# Shaping a minibinder against a PAAR domain protein

The target is a PAAR domain-containing protein from Enterobacteriaceae, possibly one domain of a longer chain. The site lies in its loops and includes a stretch near the N-terminus.

Target sequence: MTYRPDIHGRGMALSCDKTTTGAWLLTSLSVPNYNVCGYGLIRKGDKTTPCPACGKPGMVAEGEARFKVIDIPIAVDGCVVHCGCPEGSNRIIAPLGQWMGAGPSPAEIAQKKQAELIAQRKAEREAEEKRREEERERNRVFAKSCLRGEGCNDAGDPAGAAYQLCTDGDLSGRSAD

The binder has 63 residues, arranged as two helices joined by a loop.

Starting sequence: QSLRARRLARQHMRRLRILEDIMVHRSDDLSDAQVIRYLRMWNRIQREFDRLVRRARRLERQQ

Predicted structure:
């Protein structure tokens, strides 16, 4: 009884949908925010599971330009998926009137897993940004030492920090790696 | 009783089509936050629609 949204005459593609070769669509969006009954929206550029016919991961190559989420067109029924198969042979299956919510537990699991993956990627980006900010601060300290005539202290560069005396001082510069 | 549940279900279906029309025809003008809001409203109405259809089918089996 759950109805698929009609997007200019074509069904909206969702994370529970398959391609004509049997690959599953994977959303890049925050599923808690961008879902239809717990299934994530799919956009142009989103990936699929490895294509059962050719073994290569797929990518959604088309979208409905008249409906964008975060500046990227959403995917709909019949959108081309690029994988290792002949061009145009792999397409999204998301027909109008197709009921999706037959398996509520897979939807909840997929939504939760997707949200955890997105949060993990955000945490990784935040950790990377913290490392970059720490590197910028070290570069600021180095630049200040140059301006004060202190010999341009560059912790972690043995050539700049009396290279012959590798045991002289803290080599903790490798913790910045 | 089942006729009333089916009539309410049709009313909810019409509301889903109104939301669909708004999202589809105004998609260029919708912010990401507005899309999220419309999807949340869609999900709430669709859950109620499914509940009403299940209720109608249950009542029809009792006949």
């Amino acid at each position: 009884m759950t109805y698929r949204p009609d997007i200019h005459g074509r069904g909206m593609a969702l994370s529970c949908d398959k391609t004509t070769t049997g690959a599953w669509l994977l959303t890049s969006l925050s599923v808690p925010n961008y879902n239809v009954c717990g299934y994530g929206l799919i956009r142009k550029g989103d990936k699929t599971t490895p294509c059962p016919a050719c073994g290569k991961p797929g990518m959604v190559a088309e979208g409905e330009a008249r409906f964008k989420v975060i500046d990227i067109p959403i995917a709909v029924d019949g959108c081309v998926v690029h994988c290792g198969c002949p061009e145009g042979s792999n397409r999204i299956i998301a027909p109008l009137g197709q009921w999706m919510g037959a398996g509520p537990s897979p939807a909840e699991i997929a939504q939760k897993k997707q949200a955890e993956l997105i949060a993990q990627r955000k945490a990784e980006r935040e950790a990377e940004e913290k490392r970059r900010e720490e590197e910028r601060e070290r570069n600021r300290v180095f630049a200040k030492s140059c301006l004060r005539g202190e010999g341009c202290n560059d912790a972690g560069d043995p050539a700049g920090a009396a290279y012959q005396l590798c045991t002289d001082g803290d080599l903790s510069g490798r913790s910045a790696d | 009783q089942s006729l009333r549940a089916r009539r309410l279900a049709r009313q909810h279906m019409r509301r889903l089509r109104i939301l669909e029309d708004i999202m589809v025809h105004r998609s260029d003008d919708l912010s990401d936050a507005q899309v999220i809001r419309y999807l949340r409203m869609w999900n709430r109405i669709q859950r109620e629609f499914d509940r009403l259809v299940r209720r109608a089918r249950r009542l029809e089996r009792q006949q």

All structures and binding effects here are computed rather than measured, so experiments could disagree. Each trial changes the template, meaning the best design so far, and is compared with it. Residues belong to the binder unless marked as the target's.

## Along the second helix

Q: Does R57->E reduce predicted binding to the target?

A: No, predicted binding holds. R57 rests against target M1, while the glutamate finds no lasting partner, and E20 gains a contact with target P5. The arginine's contact appears dispensable here. The starting design remains the template.

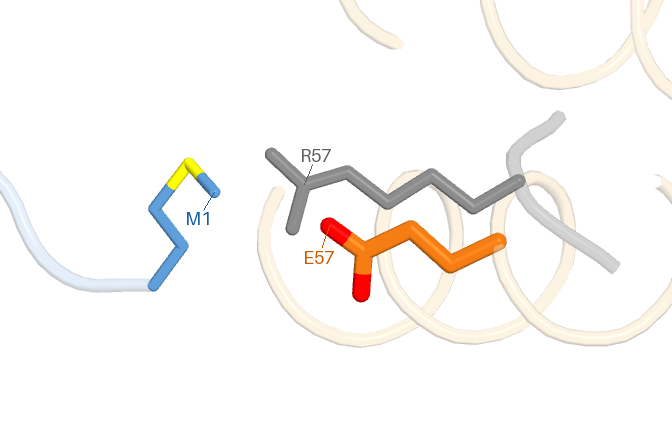
R57->E beside target M1, with the old side chain gray, the new one orange and the target blue. Here and below, any dashes link polar atoms that lie close in one sampled model; only those that persist from model to model count as bonds in the text.

Q: What is the expected binding outcome of D32->L with V35->A?

A: Binding is likely much impaired, and the pair is dropped. D32 touches target I70 and hydrogen-bonds to its backbone, while V35 lies against target Y34. The variant cannot be placed reliably. A leucine side chain cannot form that bond and alanine covers less of an aromatic ring, so either change could be responsible.

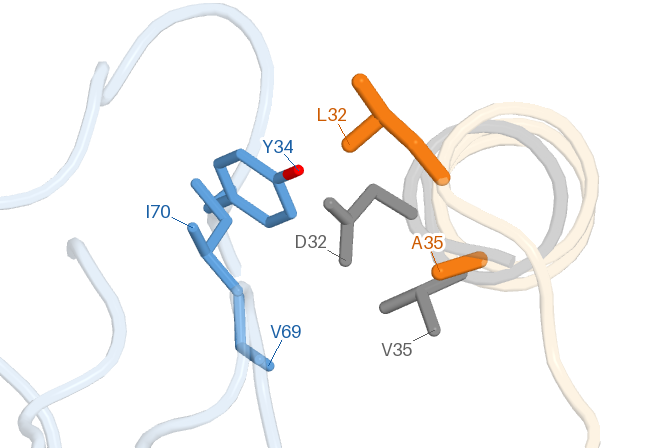
D32->L and V35->A laid onto the template's pose, near target Y34, V69 and I70.

Q: Is it true that W42->Y would leave binding unaffected?

A: No, binding is predicted to drop, so W42 stays. Tryptophan sits against target P5. Tyrosine keeps that contact and adds target V36, and E20 also reaches target P5. These contacts do not explain the loss.

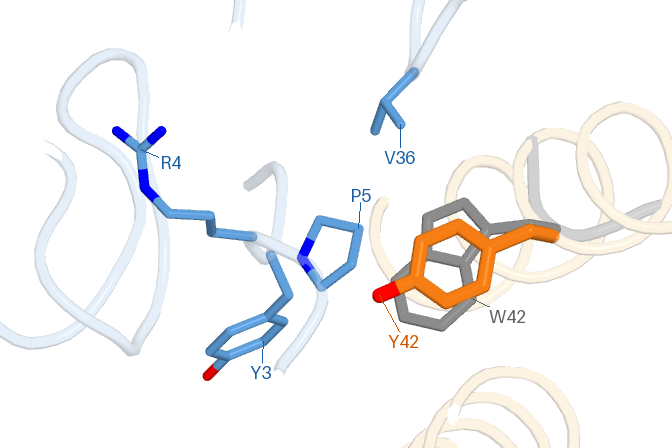
W42->Y among target Y3, R4, P5 and V36.

Q: Does D32->S with R40->M strengthen the binder's hold?

A: No, modelled binding gets far weaker, and neither is kept. The binder shifts, and serine preserves the hydrogen bond to the backbone of target I70 but no longer nestles against that residue. R40 only grazes target N33, and methionine has no stable contact. The bond alone may be insufficient at position 32, though the second change clouds that reading.

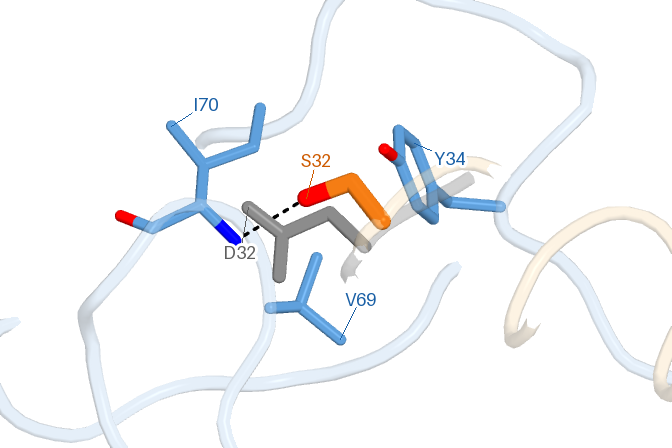
D32->S near target Y34, V69 and I70, with the old binder laid onto the new pose.

Q: What do I36->L and L39->M together mean for target engagement?

A: Much weaker engagement is predicted, so the template stands. I36 meets target N33 and Y34, and L39 meets target Y34 and L41. The variant has no trustworthy placement. Both replacements remain hydrophobic, which suggests that side-chain shape matters around target Y34.

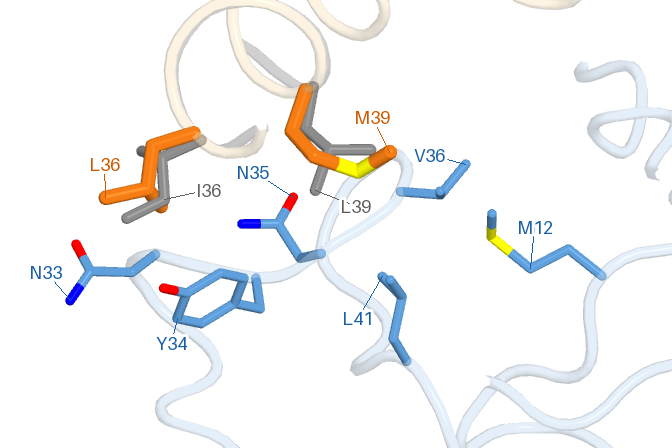
I36->L and L39->M with target M12, N33, Y34, N35, V36 and L41.

Q: Is the variant with L39->Q and V53->A worse at binding than the template?

A: Yes, it is predicted to be far worse and is discarded. L39 lies against target Y34 and L41, and V53 against target M1; where the variant sits is uncertain. A polar amide probably suits leucine's hydrophobic surroundings poorly, but shortening V53 may contribute too.

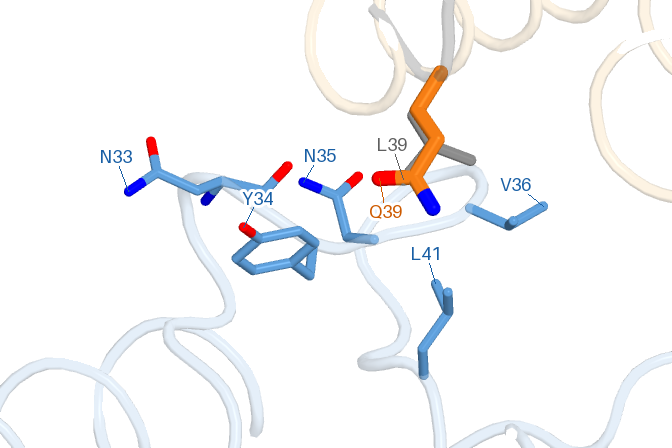
L39->Q laid onto the template's pose, near target N33, Y34, N35, V36 and L41.

Q: Does W42->Y with F49->L reduce binding?

A: No, computed binding holds, and the template is unchanged. Y42 again adds target V36 to the contact with target P5, while leucine gives up F49's contacts with target M1 and Y3. E20 gains target P5 and loses both its backbone bond to target D6 and its closeness to that like charge. Less repulsion might offset the cost of tyrosine, but this is uncertain.

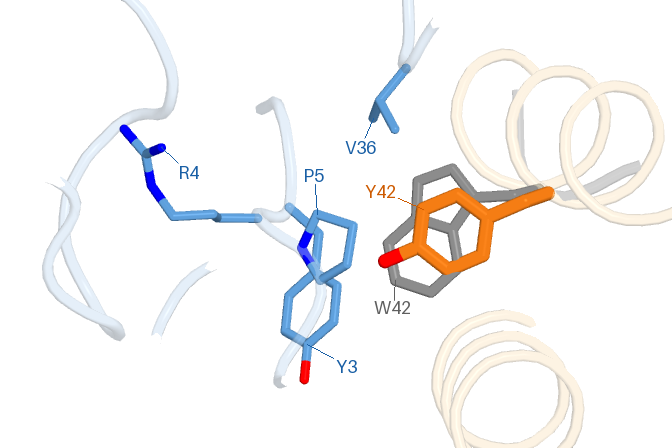
W42->Y in the paired variant, with target Y3, R4, P5 and V36.

Q: How should D32->L with V53->W bind relative to the template?

A: Binding is expected to be severely impaired, and both are set aside. Leucine removes the carboxylate that bonds to the backbone of target I70, and tryptophan adds bulk where V53 meets target M1. No dependable pose emerges. All three variants lacking D32 fare badly, which implicates this position, although none changes it alone.

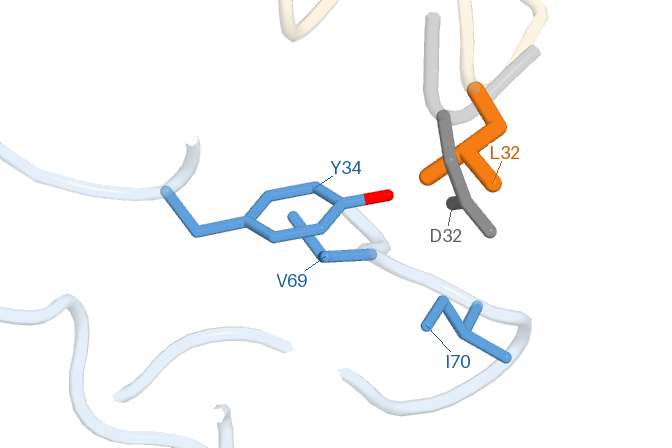
D32->L beside target Y34, V69 and I70.

## Facing the target's N-terminal stretch

Q: Would M23->L with V24->A leave binding unaffected?

A: No, predicted binding rises, and this becomes the template. On the first helix, M23 only brushes target F67, whereas leucine settles against it. Alanine retains valine's contacts with target I7 and H8, and its backbone gains a hydrogen bond to the latter. In the shifted pose, S27 also bonds to the backbone of target F67. The fit seems closer, but neither change can take sole credit.

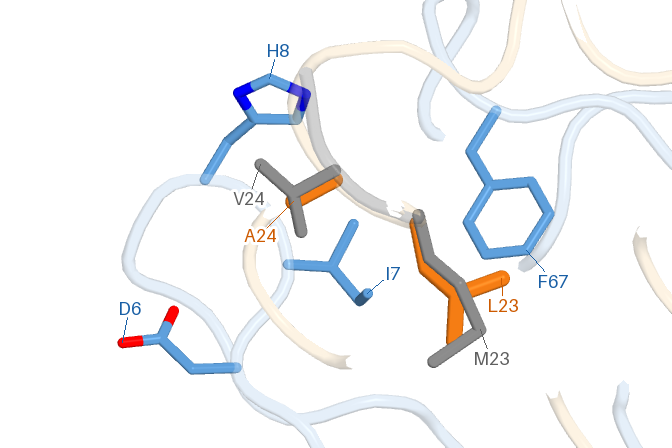
M23->L and V24->A near target D6, I7, H8 and F67, with the old binder laid onto the new pose.

Q: Does Q46->F strengthen how the binder holds the target?

A: Yes, it strengthens modelled binding and joins the template. On the second helix, Q46 touches target T2 and C37; phenylalanine instead meets target Y3 and C37. The pose adjusts, bringing W42 against target V36 and N43 against target C37. An aromatic ring plausibly complements the target's tyrosine and cysteine better than a flexible amide does.

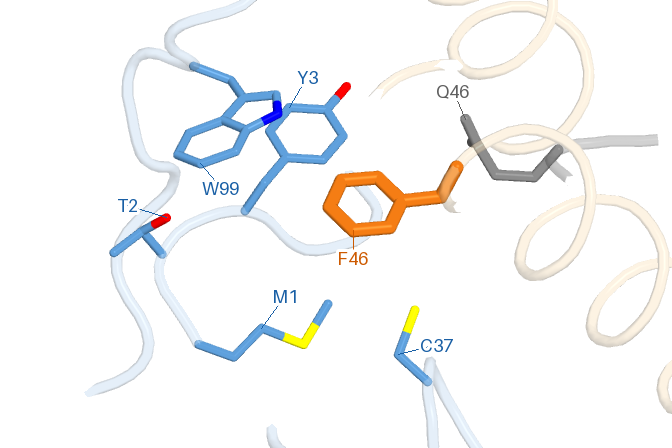
Q46->F with target M1, T2, Y3, C37 and W99.

Q: What is the consequence of E20->D with R57->E for engagement?

A: Weaker engagement is predicted, and the pair is not kept. E20 hydrogen-bonds to target Y3 and touches target P5 and D6, close to the latter's negative charge. The shorter aspartate still touches both but bonds to the backbone of target D6 instead. Position 57 loses its contact, now with target M100.

As the binder moves, S27 bonds to target H8 and D28 engages target R66, while A24 leaves target I7 and H25 leaves target H8. Those losses may outweigh the gains, but the two changes cannot be separated.

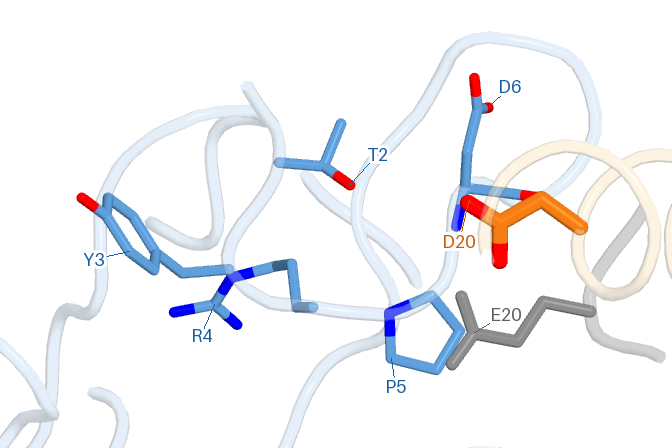
E20->D beside target T2, Y3, R4, P5 and D6.

## Across the two helices

Q: Is the I36->W variant worse at binding than the template?

A: Yes, its predicted binding is far worse, so I36 stays. Isoleucine contacts target N33 and Y34. Tryptophan keeps the former and bonds to its backbone, but loses the tyrosine. The pose shifts, R40 loses a hydrogen bond to target N33, and N43 no longer rests against target C37. The large ring probably fits poorly, despite its new bond.

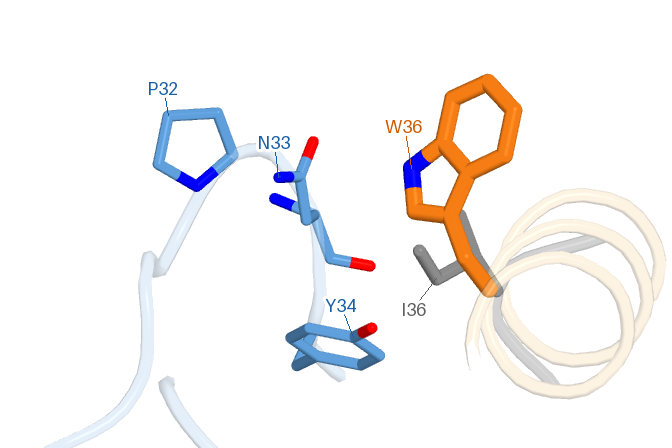
I36->W with target P32, N33 and Y34.

Q: Does A24->V with N43->Q reduce binding?

A: Yes, computed binding falls sharply, and the template stands. The variant's position is unresolved. In the template, A24 engages target I7 and H8, while N43 hydrogen-bonds to target N35 and the backbones of target N35 and C37, and touches target V36 and C37. Valine is already accommodated in the starting design, so the likelier cause is glutamine's extra carbon displacing the amide from this network.

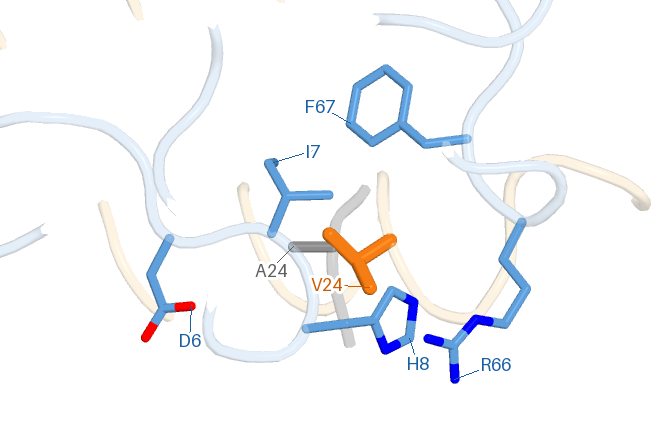
A24->V among target D6, I7, H8, R66 and F67.

Q: What binding outcome is expected from E20->R with R57->E?

A: Binding is predicted to be greatly impaired, and neither is retained. R20 touches target D6 but lacks glutamate's bond to target Y3 and contact with target P5. Position 57 again loses target M100. In the altered pose, V35 gains target Y34 and F49 gains target Y3, but A24 no longer lies against target I7 and H8, nor H25 against target H8. Offering target D6 an opposite charge apparently cannot compensate.

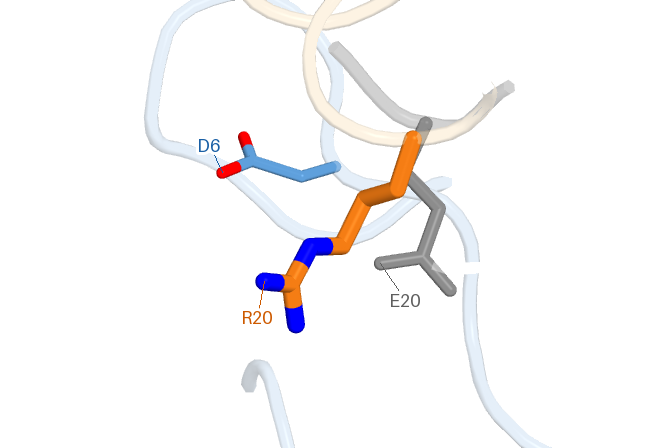
E20->R beside target D6, with the old binder laid onto the new pose.

Q: Is it true that E20->D with A24->V would leave binding unaffected?

A: No, binding is predicted to rise, and both enter the template. Aspartate trades the bond to target Y3 for one to the backbone of target D6, and leaves target P5. Valine keeps alanine's interactions with target I7 and H8 and adds target F67. The binder shifts, and H25 now touches target D6, bonding to its side chain and backbone. L23 and S27 stop resting against target F67, and S27 loses its backbone bond to target R66.

Each change has appeared in a losing pair, so its value seems to depend on context, perhaps on how H25 is positioned.

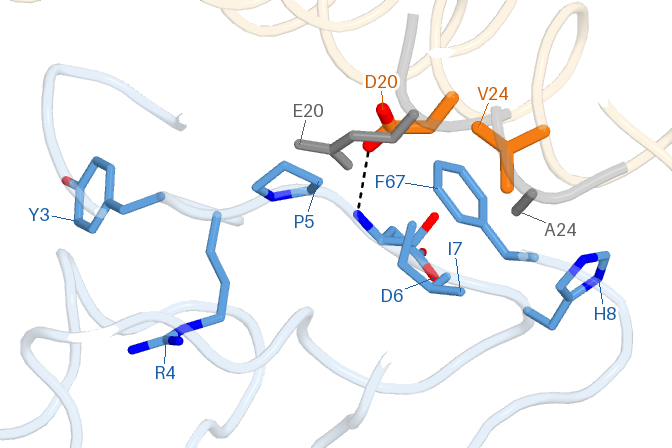
E20->D and A24->V with target Y3, R4, P5, D6, I7, H8 and F67.

## The connecting loop

Q: Does S27->N strengthen the binder's hold?

A: No, modelled binding gets much weaker, so S27 stays. Serine only skims target H8 and R66. Asparagine contacts target F67 and bonds to the backbone of target K68, and D20 gains target P5. However, V24 loses its hydrogen bond to target H8, and H25 loses its bonds to target D6. The first helix's bonds appear more valuable than the new loop contacts.

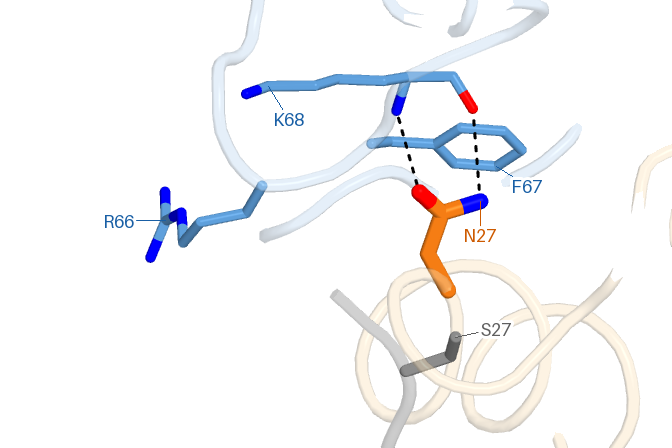
S27->N near target R66, F67 and K68, with the old binder laid onto the new pose.

Q: What does D29->E do to target engagement?

A: Far weaker engagement is predicted, and D29 remains. Aspartate makes only glancing contact with target R66, and glutamate has no consistent partner. The pose moves, so H25 no longer lies against target H8, nor Y38 against target P5. Local contacts do not explain so large a loss; the shorter acid may help shape the loop.

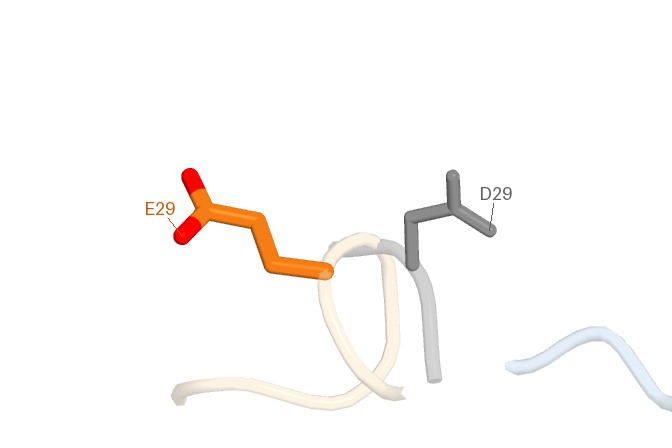
D29->E with the old binder laid onto the new pose and no target residue close enough to draw.

## The whole interface

The best design carries E20->D, M23->L and Q46->F, with position 24 back at valine. Its predicted binding is far better than the starting design's, and its interface is modelled with confidence.

Final sequence: QSLRARRLARQHMRRLRILDDILVHRSDDLSDAQVIRYLRMWNRIFREFDRLVRRARRLERQQ

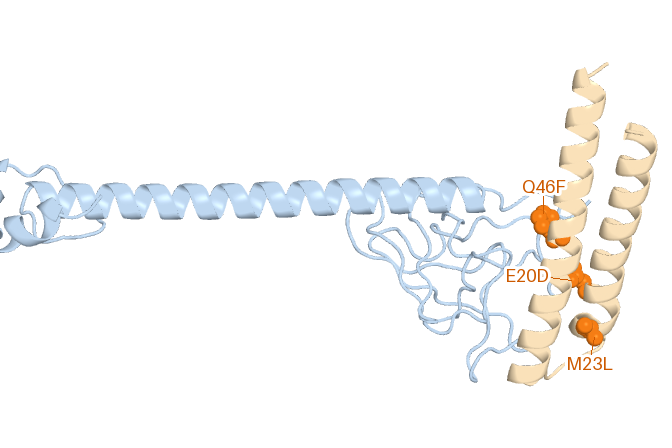
The final complex, with the target pale blue, the binder pale orange and side chains that differ from the start as orange spheres.

On the first helix, the predictions favor a short acid at position 20 together with valine at 24, with H25 hydrogen-bonding to target D6 and H8. On the second, they favor an aromatic F46 against target Y3 and C37, and W42 beside target P5. They also support keeping D32 and N43, short polar side chains that bond to the target's backbone, and the aliphatic V35, I36 and L39 around target Y34, though most of that evidence comes from paired changes. F49 and R57 seem less important.

The predictions argue against great bulk at position 36 and longer side chains at loop positions 27 and 29. With less certainty, they also disfavor arginine at 20, a polar residue at 39 and a longer amide at 43.